# A minibinder against a Corynebacterium SRPBCC domain-containing protein

The target was an SRPBCC domain-containing protein from Corynebacterium sp., and the starting design was a 79-residue helical minibinder. Every structure and binding outcome here was computed, and none was measured.

Target sequence: MTTREPTGYLSTGPVWPELIITRRIAHVIDAVWNQITDPELLDTWYGTFAGDPAGGEVTVTTHEVPDAPGTARIDHCEAPHALAVTLQSPAGEWVLSVTLSAEGDDTDLEFRQRLDGLEYAARDLGPGWEYYLDKLVMSLAGEDVATLQWDDYHPVLCEHYDCAHPEEPGQMPEEN

Starting binder: SYKDLSKKERVKVVYNILKKHAPVKSRKLVRVVVKKYRKFKKSDASVKSLKKFIQALEQILKYLGPGYTKPLKELKKLL

Backbone model:
Amino acid sequence: MTTREPTGYLSTGPVWPELIITRRIAHVIDAVWNQITDPELLDTWYGTFAGDPAGGEVTVTTHEVPDAPGTARIDHCEAPHALAVTLQSPAGEWVLSVTLSAEGDDTDLEFRQRLDGLEYAARDLGPGWEYYLDKLVMSLAGEDVATLQWDDYHPVLCEHYDCAHPEEPGQMPEEN
Amino acid sequence: SYKDLSKKERVKVVYNILKKHAPVKSRKLVRVVVKKYRKFKKSDASVKSLKKFIQALEQILKYLGPGYTKPLKELKKLL
Repeated sequence: MTTREPTGYLSTGPVWPELIITRRIAHVIDAVWNQITDPELLDTWYGTFAGDPAGGEVTVTTHEVPDAPGTARIDHCEAPHALAVTLQSPAGEWVLSVTLSAEGDDTDLEFRQRLDGLEYAARDLGPGWEYYLDKLVMSLAGEDVATLQWDDYHPVLCEHYDCAHPEEPGQMPEEN
Repeated sequence: SYKDLSKKERVKVVYNILKKHAPVKSRKLVRVVVKKYRKFKKSDASVKSLKKFIQALEQILKYLGPGYTKPLKELKKLL
């Protein structure tokens, strides 16, 4: 179970390029929705948030960088089907959305991230979201998300998410 | 230990960690990282200055996932 097949792709959509990842999840839509939007349930696989989402903004703290909480603007929330957020950082905005639809007792999940100006980062963002979405599924099943190994996703999945871009990626400048 | 290094050696060690573990491939993200590194390079390179640099990198990298946090882990070992 250490080798993953990619579940996403890069869209060349009419307005913005996007990173798109999909999952069929063997849980009902309300359970999946709560696992993403309840701060205690989110904390089992990603991080948490504080504040009232009805105010349009919350403070997010990730497991990966717990010392750097940040602002998430709630762009759209229509329970249990759609959540769109914008995460703020010094390097720009991270525009994310999740759409859920019921498929019998299962849930179809579609994750999207706008890549406008982030196309070169997609080779790392794709494996990152594959990893976190697998943690979401594990957390719903009551499985230990800490057993998931980052080395099974990166760099092995990076090439699948490489954008076709004419320029070389960025590098640190030379120094002595 | 970092405290035993000269200023020049401290700057070089930090640079080598960034170069080896380049946290991003995006020119926009690398540019922001380089801006913060240059501020650290112009500083006294104290433990306090290194902590400020690490904090700045945390703000840049916090939503990018495990592939981008490796240089943070290496820099924190210097503290």

The binder's helices 1 and 2 held the target's C-terminal tail, with Tyr15, Leu18, Val34 and Tyr37 gathered around target Met172. Helix 3, helix 4 and the loop between them lay across target Val65, Trp94, Tyr131 and Trp150. Each design was built on the best so far, called the baseline, and compared with it. Swapped residues always belong to the binder.

## Helix 4, helix 3 and the connecting loops

The first design put serine in place of Thr69, which hydrogen-bonded from helix 4 to target Glu64. Predicted binding fell far below the baseline. Serine kept that hydrogen bond, so the missing methyl group may have mattered in this setting, though the contacts did not explain the loss.

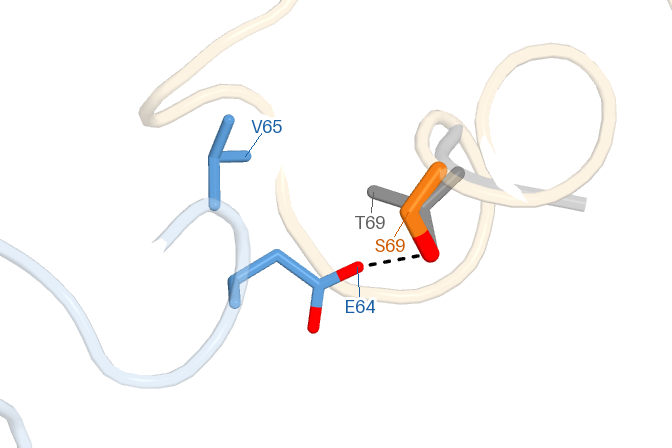
Serine in place of Thr69 near target Glu64 and Val65, with the old side chain gray, the new one orange and target residues blue. Only one of the repeated predictions is pictured each time, with dashes for its possible hydrogen bonds; only those that persist from model to model count as bonds in the text.

The next design combined leucine in place of Ser26, lysine in place of Leu29 and asparagine in place of Gly65. Ser26 and Leu29 had rested on target Ala121, while loop residue Gly65 grazed target Glu64 and Tyr132. This was a large predicted regression. No reliable pose emerged, and no single swap could be blamed.

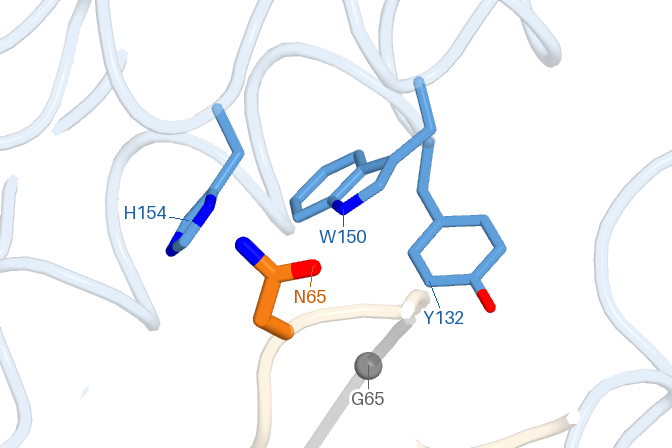
Asparagine in place of Gly65, overlaid on the baseline pose near target Tyr132, Trp150 and His154.

Leucine then went in place of Phe53, a helix 3 residue with no lasting target contact. Modelled binding deteriorated sharply, and the binder had no dependable placement. The ring may have supported the binder's own core, which a smaller leucine would fill less well.

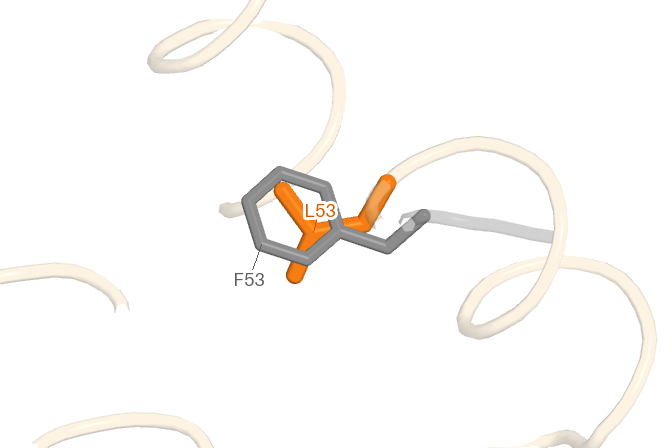
Leucine in place of Phe53, overlaid on the baseline pose, with no target residue close enough to draw.

Asparagine was tried in place of Pro66, which sat at the start of helix 4 against target Glu64, Tyr131 and Trp150. This seemed to leave predicted affinity much lower, with the pose unresolved. Proline probably supplied both a rigid turn and a nonpolar surface for the aromatic rings, and asparagine offers neither.

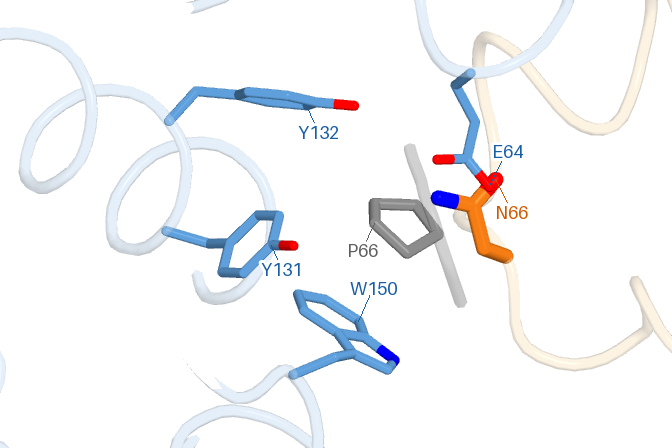
Asparagine in place of Pro66, overlaid on the baseline pose near target Glu64, Tyr131, Tyr132 and Trp150.

Alanine went in place of Tyr68, which lay against target Asp124 and hydrogen-bonded to it. The outcome was a predicted gain in binding, and this design became the baseline. Ala68 only brushed target Trp150, but binder Lys25 now reached target Pro155 and binder Lys28 reached target Ala121. Removing the ring may have let the binder settle differently.

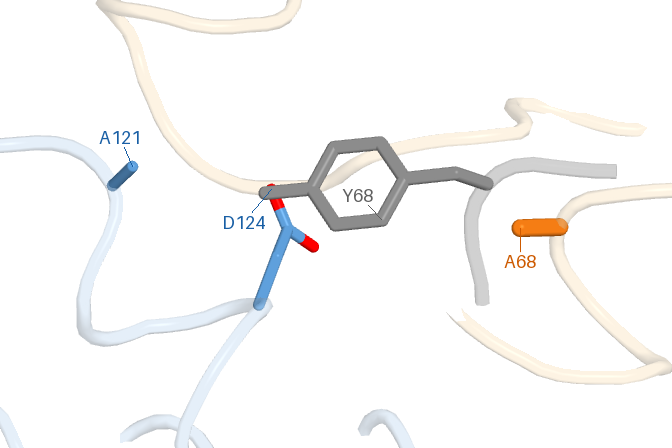
Alanine in place of Tyr68, near target Ala121 and Asp124.

## Around the loop between helices 3 and 4

One design carried lysine in place of Val30 and proline in place of both Lys62 and Gly65. Val30 had touched target Gly170 and Gln171. Lys62 had lain on target Val65 and Ala68, hydrogen-bonding to target Thr62, Ala68 and Pro69, and Gly65 had skimmed target Glu64, Tyr132 and Trp150. Computed binding came out far weaker than the baseline, without a trustworthy pose. The prolines may have distorted the end of helix 3 and its loop, but the three effects could not be separated.

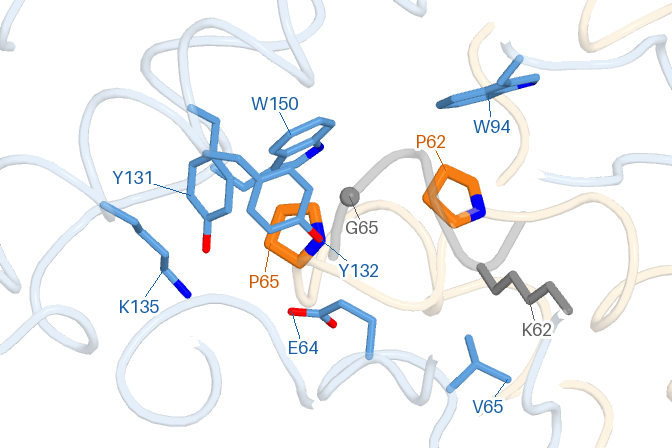
Prolines in place of Lys62 and Gly65, overlaid on the baseline pose near target Glu64, Val65, Trp94, Tyr131, Tyr132 and Trp150.

Phenylalanine went in place of Tyr63, which nestled against target Thr62, Leu87 and Trp94. Predicted binding went down. The ring kept all three partners, and binder Arg27 gained a contact with target Glu168. This suggested that the hydroxyl mattered, although the contacts did not show how.

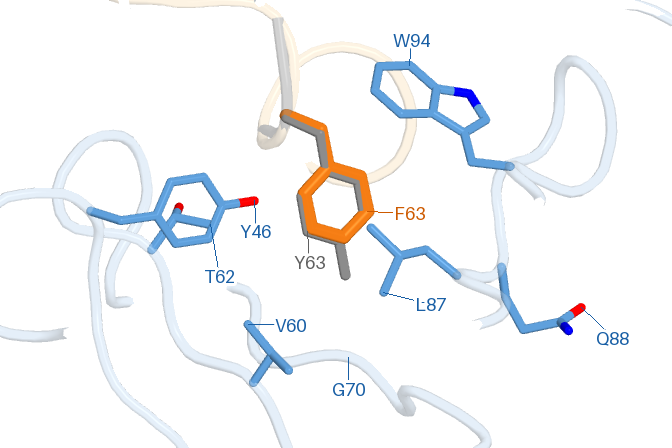
Phenylalanine in place of Tyr63, among target residues including Thr62, Leu87 and Trp94.

Lysine was tried in place of Thr69, which in this baseline leaned on target Val65. The model gave a steep regression and no settled pose. Despite nearby target Glu64, a long, charged side chain may have been too much for a closely packed site.

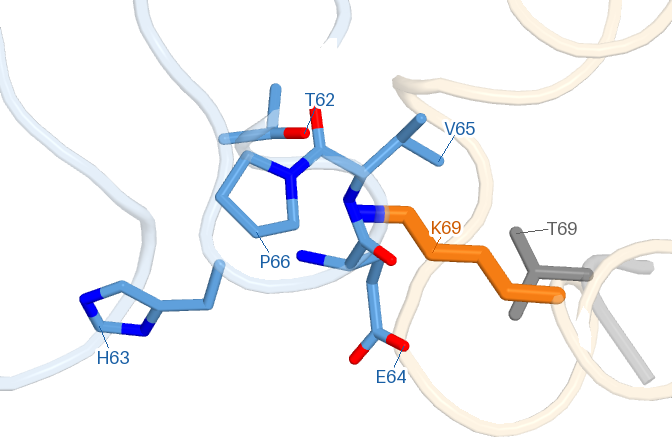
Lysine in place of Thr69, overlaid on the baseline pose beside target residues Thr62 to Pro66.

## Helix 1, its loop and the target's tail

Methionine went in place of Lys25. This loop residue had touched target Arg123, His154, Pro155 and Cys158, with backbone hydrogen bonds to target Asp124 and Gly170. Predicted binding improved, making this the baseline. Met25 kept only the Gly170 bond, while binder Lys19, Ala22 and Val24 gained contacts with target Met172, Gln171 and His154, respectively. Some neighbouring contacts went, including the salt bridge from Lys19 to target Glu174. Removing a positive charge beside target Arg123 may have helped the loop reseat.

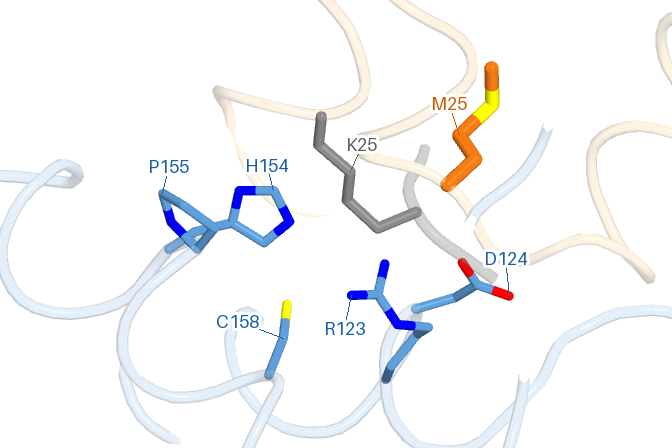
Methionine in place of Lys25, near target Arg123, Asp124, His154, Pro155 and Cys158.

Leucine was tried in place of Ala22, which touched target Gln171 from helix 1. It appeared to leave modelled affinity about where it was, and was not kept. Leu22 reached target Met172 while binder Val34 lost it, so one nonpolar contact may simply have replaced another.

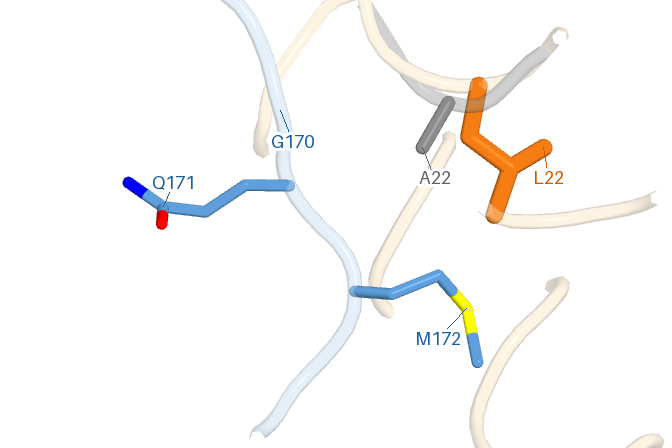
Leucine in place of Ala22, near target Gly170, Gln171 and Met172.

The following design had tyrosine in place of Ala22, isoleucine in place of Leu29 and phenylalanine in place of Tyr63. Ala22 had touched target Gln171, Leu29 target Tyr120 and Asp124, and Tyr63 target Thr62, Leu87 and Trp94. The outcome was a predicted loss of binding. Ile29 and Phe63 kept those partners, but Tyr22 found no stable one, and binder Tyr37 left target Met172. Phe63 had been unfavorable alone and plausibly contributed again.

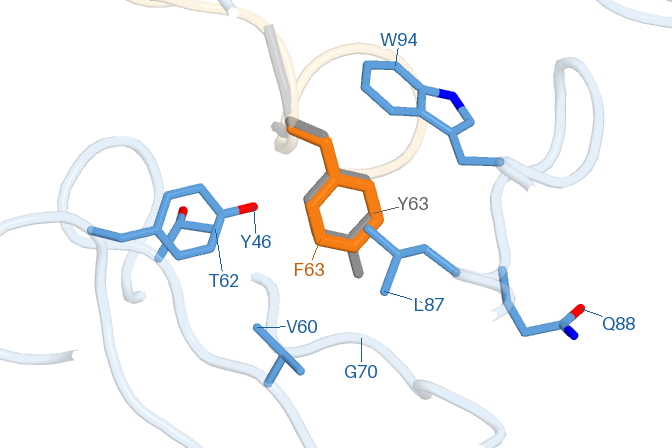
Phenylalanine in place of Tyr63, with target residues including Tyr46, Thr62, Leu87 and Trp94.

Another combined arginine in place of Tyr15, tyrosine in place of Ala68 and serine in place of Thr69. Tyr15 had lain along target Met172, Pro173 and Glu175, bonding to the Pro173 backbone. Ala68 had no consistent partner, and Thr69 bonded to target Glu64 and touched target Val65. Computed binding came out stronger, and all three swaps entered the baseline.

Arg15 kept the backbone bond and formed a salt bridge with target Glu175, a natural fit for the acidic tail. Tyr68 hydrogen-bonded to target Asp124 and His154 and lay against target Trp150, while Ser69 kept the Glu64 bond. No swap could be credited alone. Tyr68 and Ser69 had each looked unfavorable earlier, so their effects probably depended on the surrounding sequence.

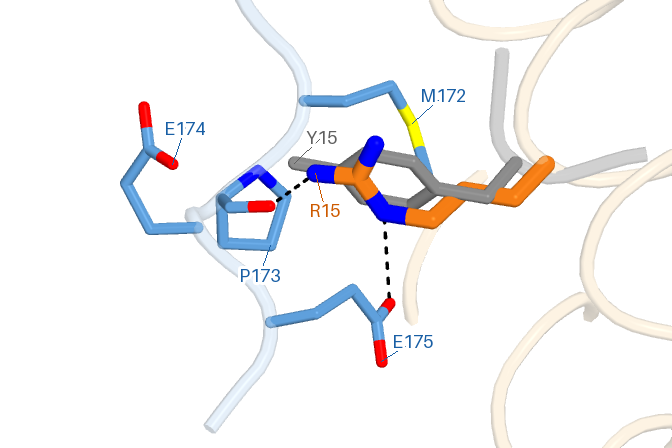
Arginine in place of Tyr15, beside target Met172, Pro173, Glu174 and Glu175.

## Beside the target's acidic side chains

Histidine went in place of Glu58, which rested on target Val65 and Ala68, close to the like charge of target Asp67. Predicted binding dropped steeply, and no credible pose remained. Any relief of repulsion was apparently outweighed, perhaps by a poorly fitting ring or a less stable helix 3.

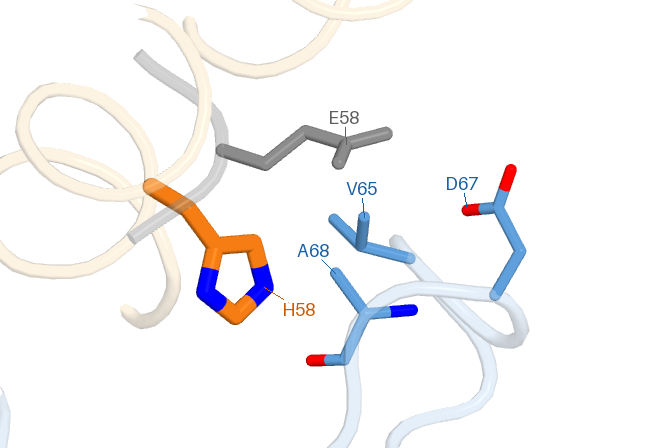
Histidine in place of Glu58, near target Val65, Asp67 and Ala68.

Tyrosine was tried in place of Ser26, which touched target Arg123 and Glu167 and bonded to target Asp124 through both backbone and side chain. This was a large computed regression. Tyr26 touched target Ala121 and bonded to target Arg123, but both Asp124 bonds vanished, and binder Val24 lost target His154. Bulk probably displaced the loop, which would also fit the earlier design containing Leu26.

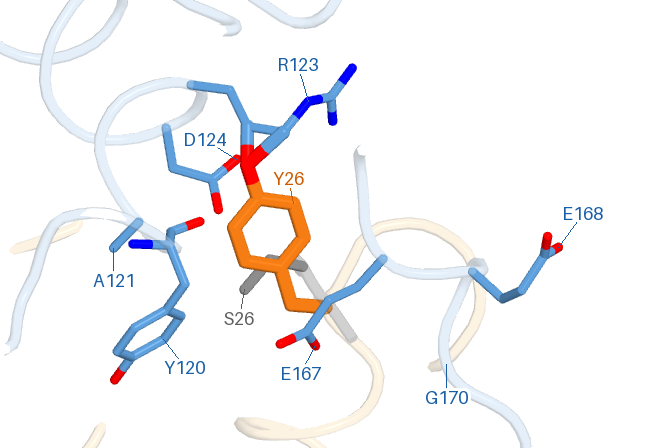
Tyrosine in place of Ser26, among target residues including Ala121, Arg123, Asp124 and Glu167.

Lysine went in place of Arg27, which lay on target Glu168 and bonded through its backbone to target Glu167 and Glu168. Predicted binding held steady, and the baseline stayed. Lysine preserved these contacts, probably because the bonds came from the backbone and both side chains are long and positive.

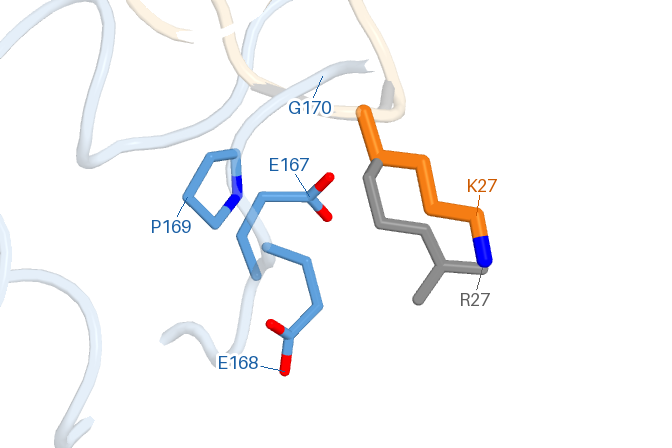
Lysine in place of Arg27, beside target Glu167, Glu168, Pro169 and Gly170.

## The whole interface

The best design differed from the start by Arg15, Met25 and Ser69, with Tyr68 removed and later restored. It was predicted to bind far better than the start, with a confidently modelled interface.

Final binder: SYKDLSKKERVKVVRNILKKHAPVMSRKLVRVVVKKYRKFKKSDASVKSLKKFIQALEQILKYLGPGYSKPLKELKKLL

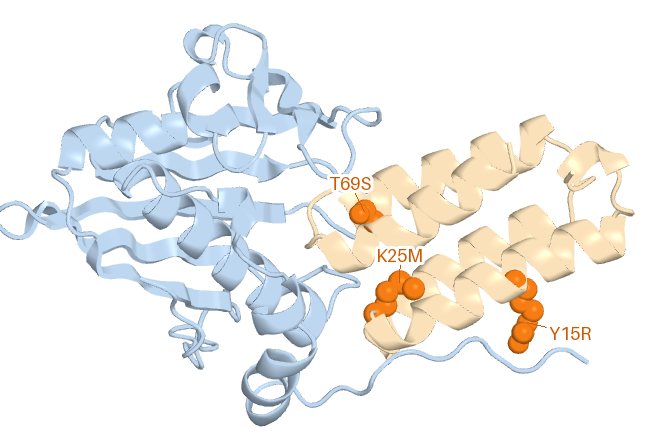
The final complex, with the target pale blue, the binder pale orange and side chains that differ from the start as orange spheres.

The predictions favored a binder that held two regions. At the target's tail, binder Leu18, Val34 and Tyr37 gave Met172 nonpolar cover, while Arg15 and Lys41 paired with Glu175. The adjoining binder loop did best with methionine rather than lysine at 25 and a small hydrogen-bonding serine at 26, and position 27 accepted arginine or lysine.

On the target's body, the predictions favored binder Tyr63, hydroxyl included, against Trp94, and binder Pro66 against Tyr131 and Trp150. Position 69 suited a small hydroxyl side chain facing target Glu64, though the choice of serine or threonine, like the value of Tyr68, depended on context. They argued against bulk at 26, lysine at 69, histidine at 58, asparagine at 66 and shrinking Phe53 to leucine, even though that residue made no lasting contact with the target.